Student: Which surface of the target, a DUF3795 domain-containing protein from Thermotogota, does this nanobody cover? Both chains are numbered sequentially.

Target: MEELGFCGIDCTVCPAYQATIRNDAAMREKTAAEWTKMFGNDFEMEDIVCYGCQEREKPVFGYCDKCRVRLCALERGVLTCAECSDYVCEKLAEFYEQVPQEKARMDKRHEVFLRSQRPE

Starting nanobody: QVQLVESGGGLVQAGGSLRLSCAASGFTSPIYGAAWYRQAPGKEREWVAAIIFFGLYTKYADSVKGRFTISRDNAKNTVYLQMNSLKPEDTAVYYCYVAAGDSYWGQGTQVTVSA

Co-folded model of the target and the binder:
């Protein structure tokens, strides 16, 4: 099962997303402790909540809340960045240098999108 | 077995640069992020920088912003810390930290910045 963010990241590999979807308090507590060490900030269980990058009403993690790609996609109302006429924009290009597998997936989706836009 | 091996430390004059590496091997759980810490003599270990592997989010301690850059190479399972404009107060043992279902620490690499 795949839960894509706007940029093509698979949200299912994120422990914050998994703890939220499963309503798993033990996983949430463990993730908070790990992220406290990783980010050098205190995280509480209440901070470990994310319903996925595309969620508009339910909480997302603070990183997602500030993501330039997500904010742009939400404003434009696209299904994912693969369905955007500006694909691949500067924001995505910088990101995709680090995640070529996600780019390949999204390139295929963009090709499908372009074909669906042809007249008739 | 799980291993984190830091390298790239050494002696450098103030204003100089060093690049630290943290090579990870033996992990069975997905690695989703990494951080660098440092500990100066007589001080507590302090957080320096972090990176999330699957969303290019980086964060830096105020004392190193603009001078240090954390990066990664997922093909090599390696995290880097590029340290520029080094100051004597950057002198410390630098440790790699990785989160992958549990917490893992490297052995540390010494960085010494002389005036």
């Amino acid at each position: 099962m795949e839960e894509l963010g706007f940029c093509g990241i698979d949200c299912t590999v994120c422990p914050a997303y998994q703890a939220t979807i499963r309503n798993d308090a033990a996983m949430r507590e463990k993730t908070a402790a790990e992220w406290t060490k990783m980010f050098g900030n205190d995280f509480e269980m209440e901070d470990i909540v994310c319903y996925g990058c595309q969620e508009r009403e339910k909480p997302v993690f603070g990183y997602c809340d500030k993501c330039r790609v997500r904010l742009c996609a939400l404003e434009r109302g696209v299904l994912t960045c693969a369905e955007c006429s500006d694909y691949v924009c500067e924001k995505l290009a910088e990101f995709y240098e680090q995640v070529p597998q996600e780019k390949a997936r999204m390139d295929k989706r963009h090709e499908v999108f372009l074909r669906s836009q042809r007249p008739e | 077995q799980v291993q984190l091996v830091e390298s790239g430390g050494g002696l450098v004059q103030a204003g100089g640069s060093l690049r630290l590496s943290c090579a990870a091997s033996g992990f069975t759980s997905p690695i989703y992020g990494a951080a660098w810490y440092r500990q100066a003599p007589g001080k507590e270990r302090e957080w320096v920088a972090a990176i999330i592997f699957f969303g290019l989010y980086t964060k830096y301690a105020d004392s190193v912003k603009g001078r240090f850059t954390i990066s990664r190479d997922n093909a090599k399972n390696t995290v880097y810390l590029q340290m520029n404009s080094l100051k004597p107060e950057d002198t410390a043992v630098y440790y790699c930290y990785v989160a992958a279902g549990d917490s893992y620490w490297g052995q540390g690499t010494q960085v010494t910045v002389s005036a």

Tutor: It covers a helix bearing the target's Glu34, Trp35, Lys37, Met38 and Phe39, and a neighbouring patch around Ile9, Tyr63 and Phe95. Every structure and outcome here is computed, with nothing measured in a lab.

Student: The first round is Y32P+K59Y+Y97N. The nanobody's Tyr32 rests on target Pro15, Trp35 and Met38, hydrogen-bonding to Glu34 and Trp35. Its Lys59 bonds to Asn41, and its Tyr97 to Glu34's backbone while lying against Lys37 and Met38. Which way does affinity shift?

Tutor: Sharply downward, by prediction, and no reliable pose emerges. Three hydrogen-bonding side chains go at once, so none can be singled out.

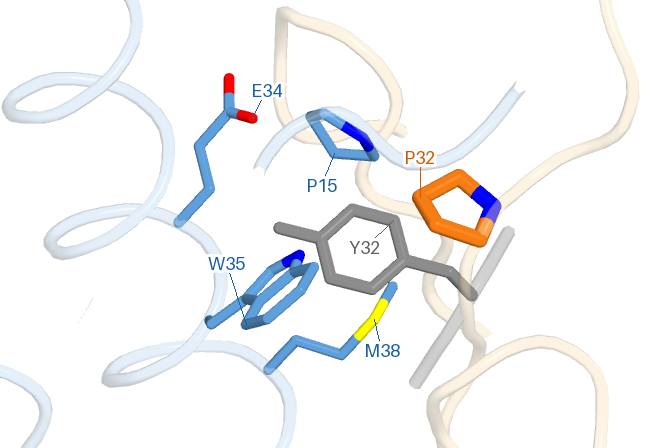
Y32P beside target Pro15, Glu34, Trp35 and Met38, with the old side chain gray, the new one orange and target residues blue. Only one of the repeated predictions is pictured each time, with dashes for its possible hydrogen bonds; the text goes by what most predictions agree on, which may be fewer bonds.

Student: Imagine only Y97E, replacing that CDR3 ring against target Lys37 and Met38. How does affinity compare?

Tutor: It is predicted lower, again without a dependable pose. Glutamate probably covers the helix poorly and brings negative charge near target Glu34.

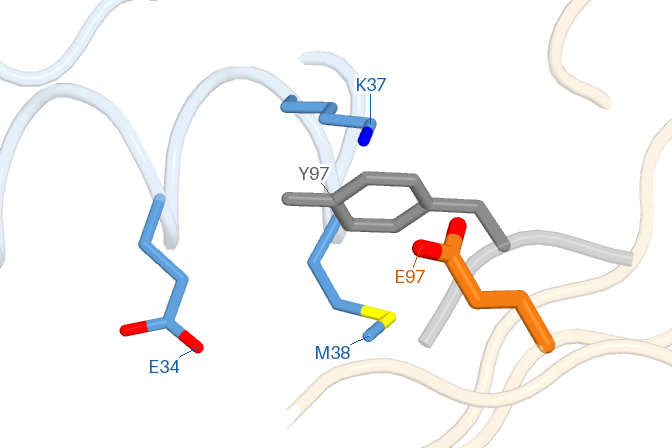
Y97E with target Glu34, Lys37 and Met38.

Student: In CDR2, Leu56 touches target Phe95, and its backbone bonds to Tyr63. How does L56P bind?

Tutor: About like the running best in the model, so it isn't kept. Proline still meets Phe95 but loses the bond, which is apparently dispensable.

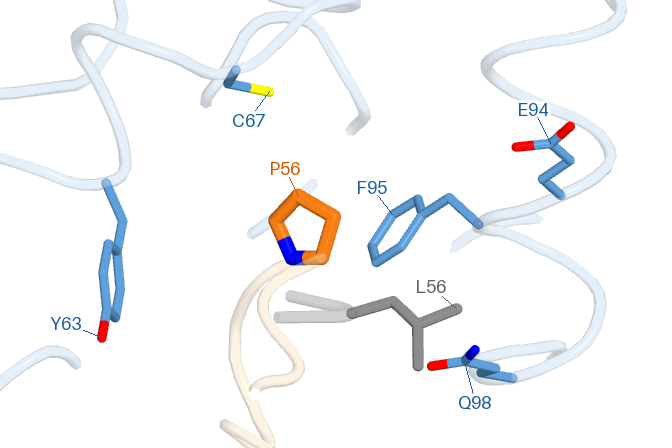
L56P near target Tyr63, Cys67 and Phe95.

Student: Next door, Gly55 only grazes target Ile9 and Phe95. Is G55K likely to hurt?

Tutor: No, predicted binding stays about level, and glycine remains. Lysine merely brushes target Cys64 and Phe95, apparently finding little to hold.

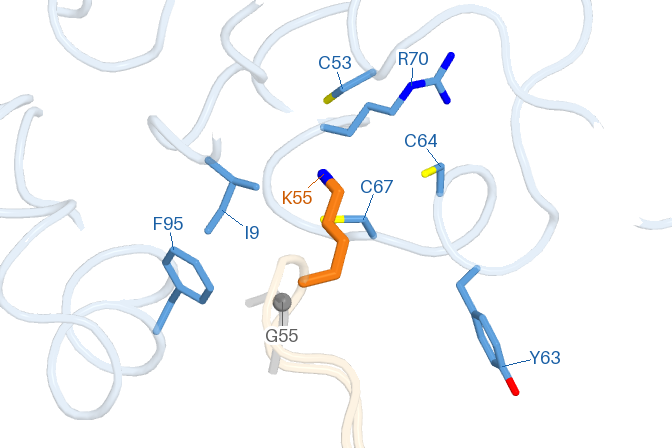
G55K near target Ile9, Cys64 and Phe95.

Student: CDR2's Ile52 sits against target Phe39. True or false: I52F strengthens binding.

Tutor: True, predicted binding improves, and this becomes the running best. The ring reaches target Trp35 and Met38 as well as Phe39, probably filling a hydrophobic space that isoleucine leaves partly empty.

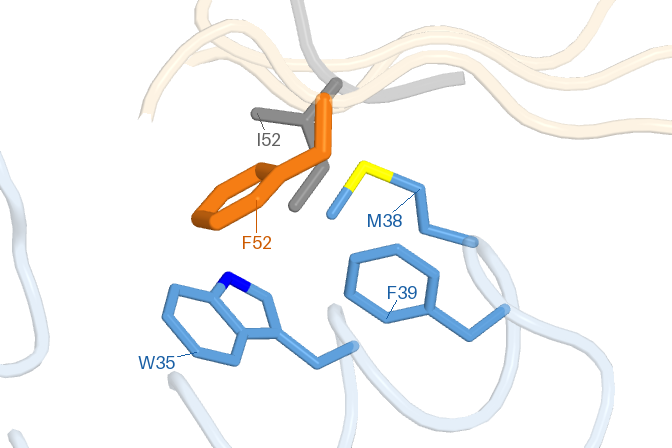
I52F with target Trp35, Met38 and Phe39.

Student: The nanobody's Ala35, in CDR1, touches target Met38. Where does A35Y send affinity?

Tutor: Far downward in the prediction, with no trustworthy pose. Alanine already reaches the methionine, so tyrosine likely has no room.

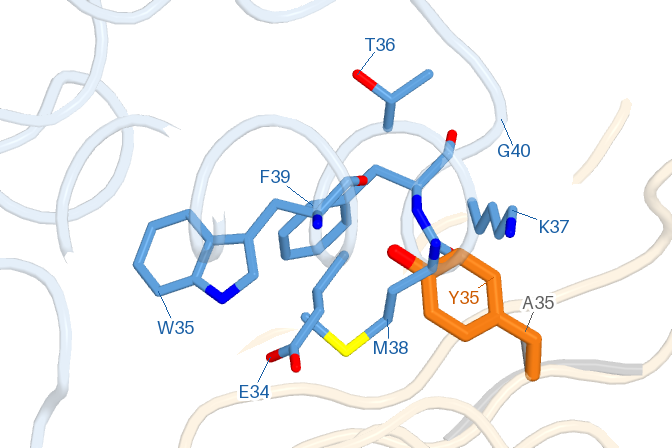
A35Y laid onto the earlier design's pose, near target Trp35, Met38 and Phe39.

Student: CDR2's Tyr57 lies against target Phe39 and Tyr63. Suppose only Y57F differs from the running best.

Tutor: Expected affinity is higher, and the change carries forward. The ring now contacts target Tyr63 and Cys67, while the nanobody's Phe53 gains Cys14 and Cys64. Shedding a hydroxyl with no evident partner may let the loop settle into this nonpolar patch.

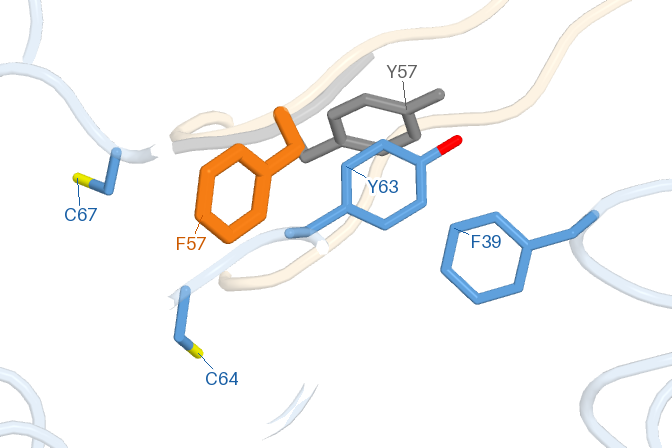
Y57F with target Phe39, Tyr63 and Cys67.

Student: Take G33T+K59T+D102Y. In the nanobody, Gly33 skims target Met38, Lys59 bonds to Asn41 and Phe39's backbone, and Asp102 sits near the like-charged Glu34. How does this variant bind?

Tutor: More weakly, the model says. Thr33 gains contact with Met38, but position 59 loses both bonds and the nanobody's Tyr32 loses its bonds too. Those losses may outweigh any relief of repulsion, though the changes aren't separable.

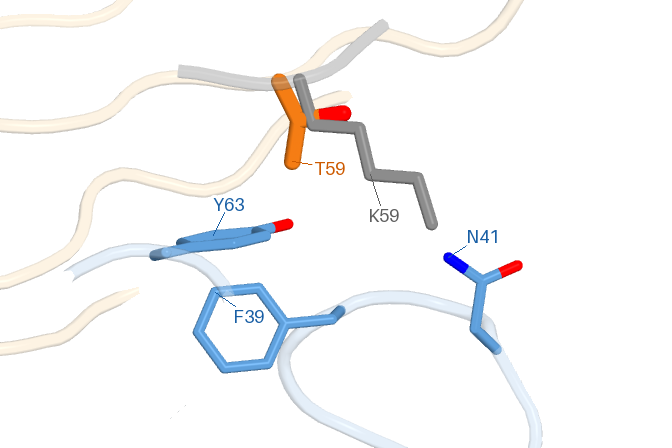
K59T with target Phe39, Asn41 and Tyr63.

Student: In CDR2, Phe52 contacts target Trp35, Met38 and Phe39; Phe53 contacts Ile9, Cys14 and Cys64; and Leu56 contacts Ile9 and Phe95. Does F52Y+F53Y+L56F hurt?

Tutor: No, the predicted interaction is much the same, and the running best stands. Tyr52 trades target Met38 for Phe61, Tyr53 hardly reaches the target, and Phe56 meets Val69 and Phe95. Gains and losses may cancel.

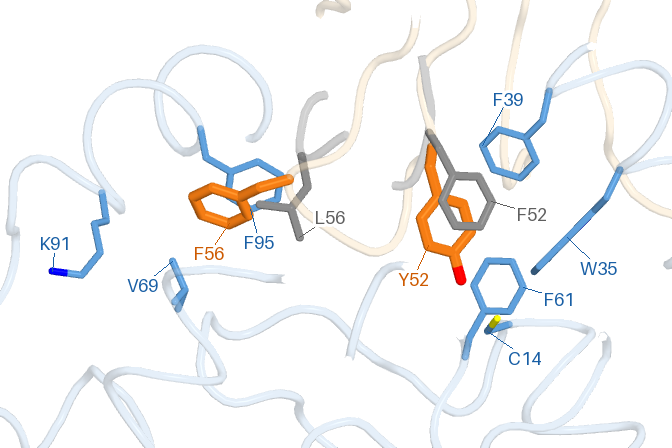
F52Y and L56F with target Trp35, Phe39, Phe61, Val69 and Phe95.

Student: In CDR3, Gly101's backbone bonds to target Lys30. True or false: G101N tightens binding.

Tutor: False; computed binding is essentially unchanged, so it isn't adopted. Asparagine keeps the bond, which needs no particular side chain.

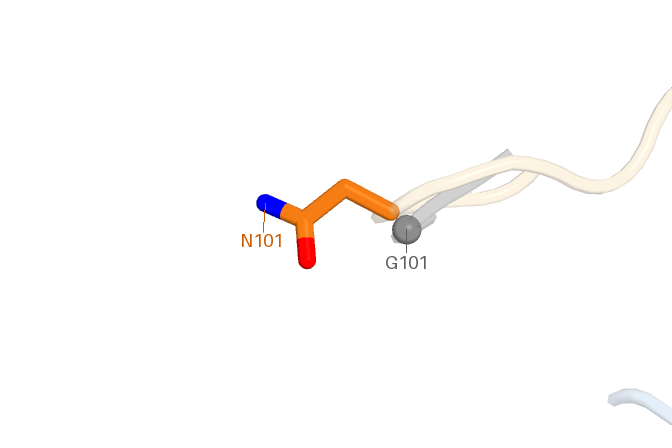
G101N, with no target residue close enough to be drawn.

Student: The nanobody's Pro30 touches target Val13, Phe52 sits on the helix, and Phe57 meets Tyr63 and Cys67. Which direction for P30L+F52Y+F57I?

Tutor: Downward; affinity likely drops. Tyr52 keeps its partners, but Leu30 scarcely reaches Val13, Ile57 loses Cys67, and the nanobody's Tyr32 leaves Trp35. Thinner packing is a plausible cause, with no single change clearly responsible.

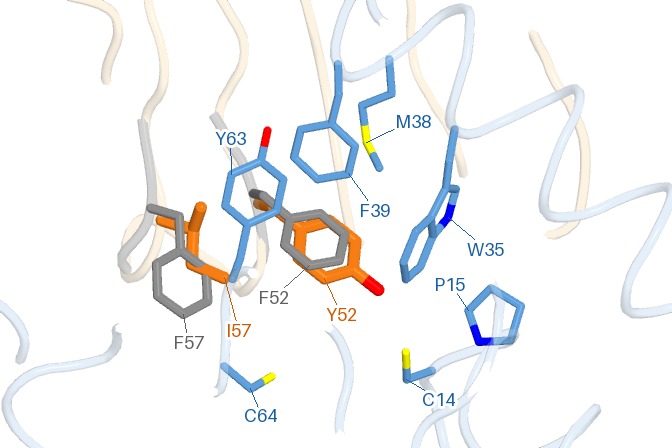
F52Y and F57I with target Trp35, Met38, Phe39 and Tyr63.

Student: Picture G33Q+Y97H+G101A. It replaces the glycine skimming target Met38, the tyrosine against Lys37 and Met38, and the glycine bonded to Lys30. How does it compare?

Tutor: Predicted affinity is far lower, and the model finds no convincing pose. Losing Tyr97 fits the Y97E result, but glutamine could also crowd position 33.

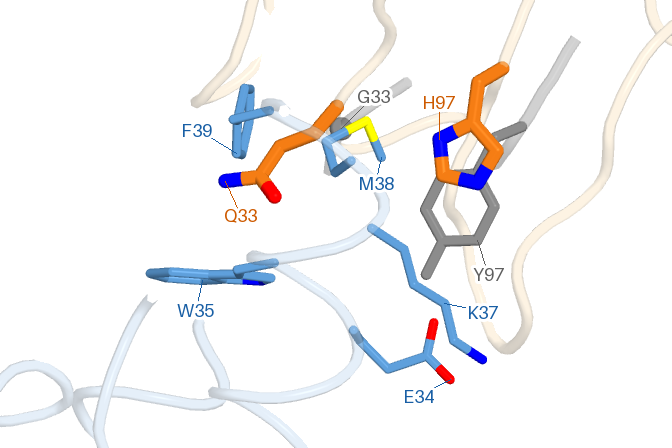
Y97H and G33Q with target Glu34, Trp35, Lys37, Met38 and Phe39.

Student: How does G33F alone bind, with a ring where glycine just skims target Met38?

Tutor: Much more weakly, as modelled. The ring contacts target Trp35, Met38 and Phe39, but the nanobody's Tyr32 loses its bonds to Glu34 and Trp35 and its packing against Trp35. The added bulk seems to displace a useful neighbour.

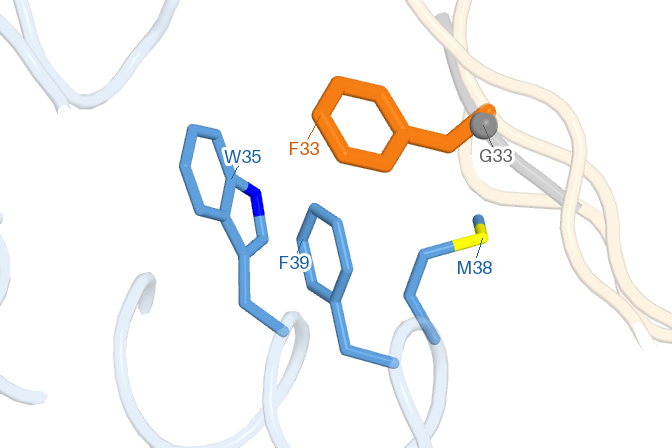
G33F with target Trp35, Met38 and Phe39.

Student: The nanobody's Phe53 contacts target Ile9, Cys14 and Cys64, Thr58 has no steady partner, and Gly101 bonds to Lys30. Is F53L+T58K+G101S likely to hurt?

Tutor: No, it is predicted to help, and it becomes the running best. Leu53 and Lys58 touch the target only lightly, and Ser101 keeps the backbone bond. Nearby, the nanobody's Asp102 gains a salt bridge to Lys30, and its Ser103 takes over from Tyr32 in bonding to Glu34. A better-seated CDR3 may explain the gain, but no one change earns the credit.

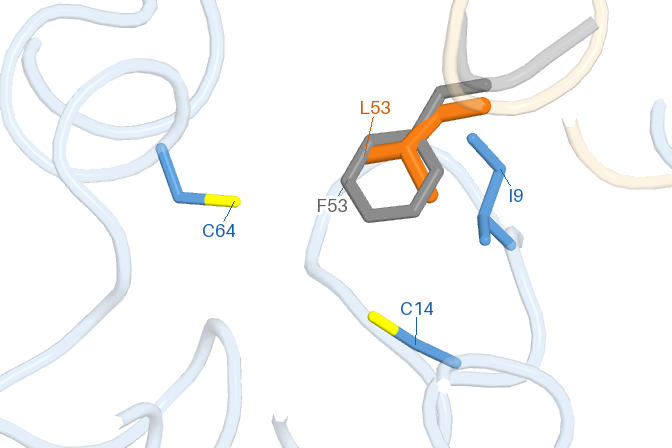
F53L with target Ile9, Cys14 and Cys64.

Student: Phe52 now contacts target Trp35, Met38, Phe39 and Phe61. True or false: F52L strengthens binding.

Tutor: False; predicted binding weakens. Leucine keeps the helix contacts but misses Phe61. Like isoleucine, it probably fills this aromatic pocket less well than a ring does.

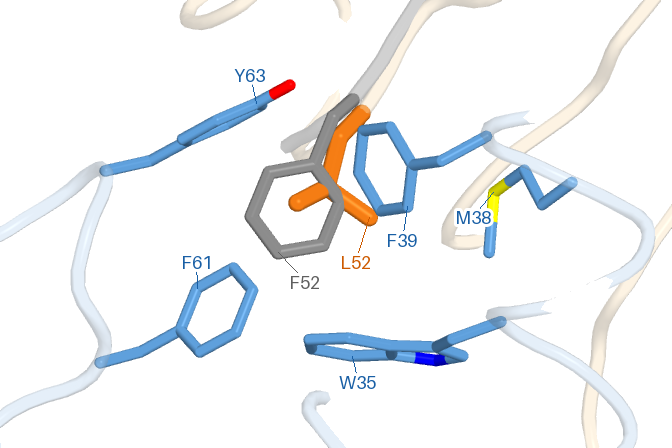
F52L with target Trp35, Met38, Phe39 and Phe61.

Student: Phe57 still lies against target Tyr63 and Cys67. Which way does F57Q move affinity?

Tutor: Downward in the prediction. Glutamine keeps Tyr63 but loses Cys67, and the nanobody's Lys59 lets go of Phe39's backbone. As Y57F suggests, a polar tip seems ill suited here.

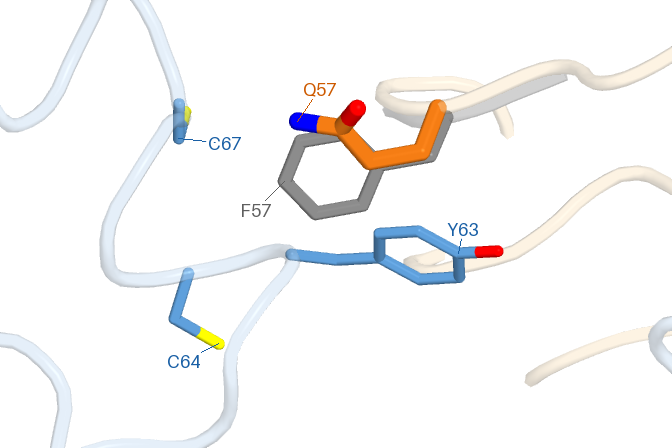
F57Q with target Tyr63, Cys64 and Cys67.

Student: Tyr32 in CDR1 covers target Pro15, Trp35 and Met38 and bonds to Trp35. What if only Y32S differs?

Tutor: Expected affinity is lower. Serine still bonds to Trp35 but cannot reach Met38, and CDR3 loses its salt bridge and Ser103's hold on Glu34. The ring's breadth probably matters beyond its hydrogen bond.

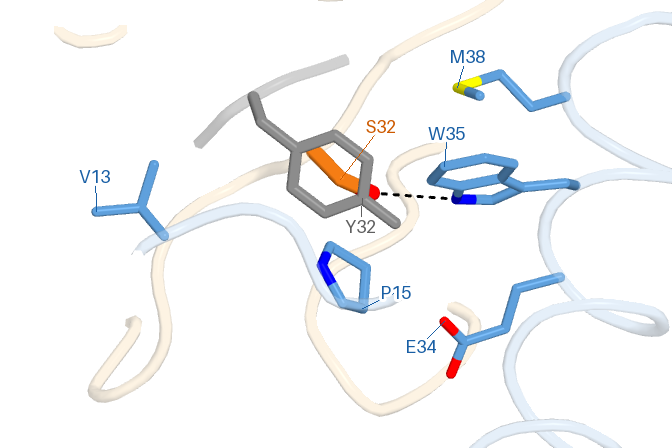
Y32S with target Pro15, Trp35 and Met38.

Student: Leu56 rests on target Ile9 and Phe95. How does L56Y bind?

Tutor: Far more weakly, by prediction. Tyrosine reaches target Cys7, Cys67, Val69 and Phe95, while the nanobody's Phe54 loses Ile9. Those contacts don't explain so large a drop. Since phenylalanine is tolerated here in an earlier combination, burying the hydroxyl may be the cost.

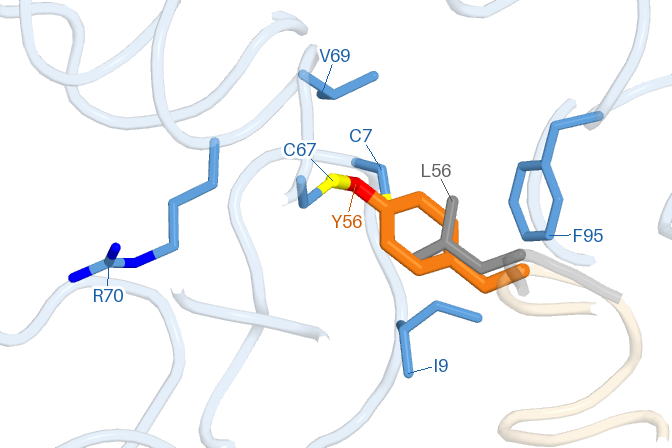
L56Y with target Cys7, Ile9, Cys67, Val69 and Phe95.

Student: Which design comes out best overall?

Tutor: The one carrying I52F+F53L+Y57F+T58K+G101S. It is predicted to bind far better than the start, with a confidently modelled interface.

Final nanobody: QVQLVESGGGLVQAGGSLRLSCAASGFTSPIYGAAWYRQAPGKEREWVAAIFLFGLFKKYADSVKGRFTISRDNAKNTVYLQMNSLKPEDTAVYYCYVAASDSYWGQGTQVTVSA

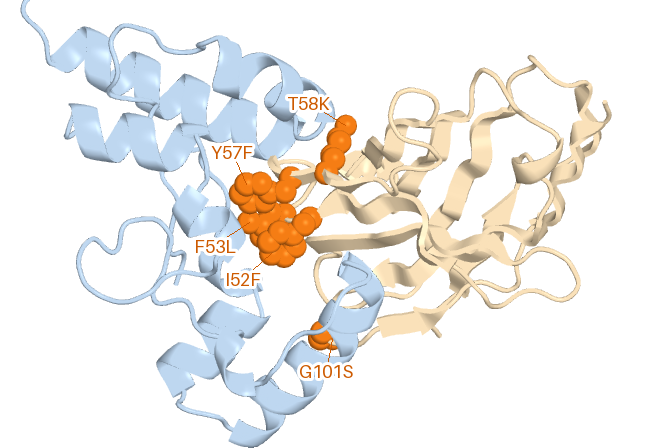
The whole final complex, with the target pale blue, the nanobody pale orange and side chains that differ from the start as orange spheres.

Student: So what does this target want from a binder?

Tutor: The predictions favor aromatic cover for its helix: binder Phe52 against Trp35, Met38, Phe39 and Phe61, with Tyr32 and Tyr97 flanking Met38. Framework Tyr37 and Trp47 also bond to the helix backbone, though neither is varied. On the neighbouring patch, they favor a nonpolar ring at binder position 57 and a modest hydrophobic side chain at 56.

Around the edge, the favored design pairs binder Lys59 with target Asn41, Asp102 with Lys30 and Ser103 with Glu34, although none is tested alone. Binder positions 55 and 101 appear tolerant. The predictions argue against bulk at binder positions 33 and 35, tyrosine at 56, polar side chains at 57, and giving up the rings at 32, 52 or 97.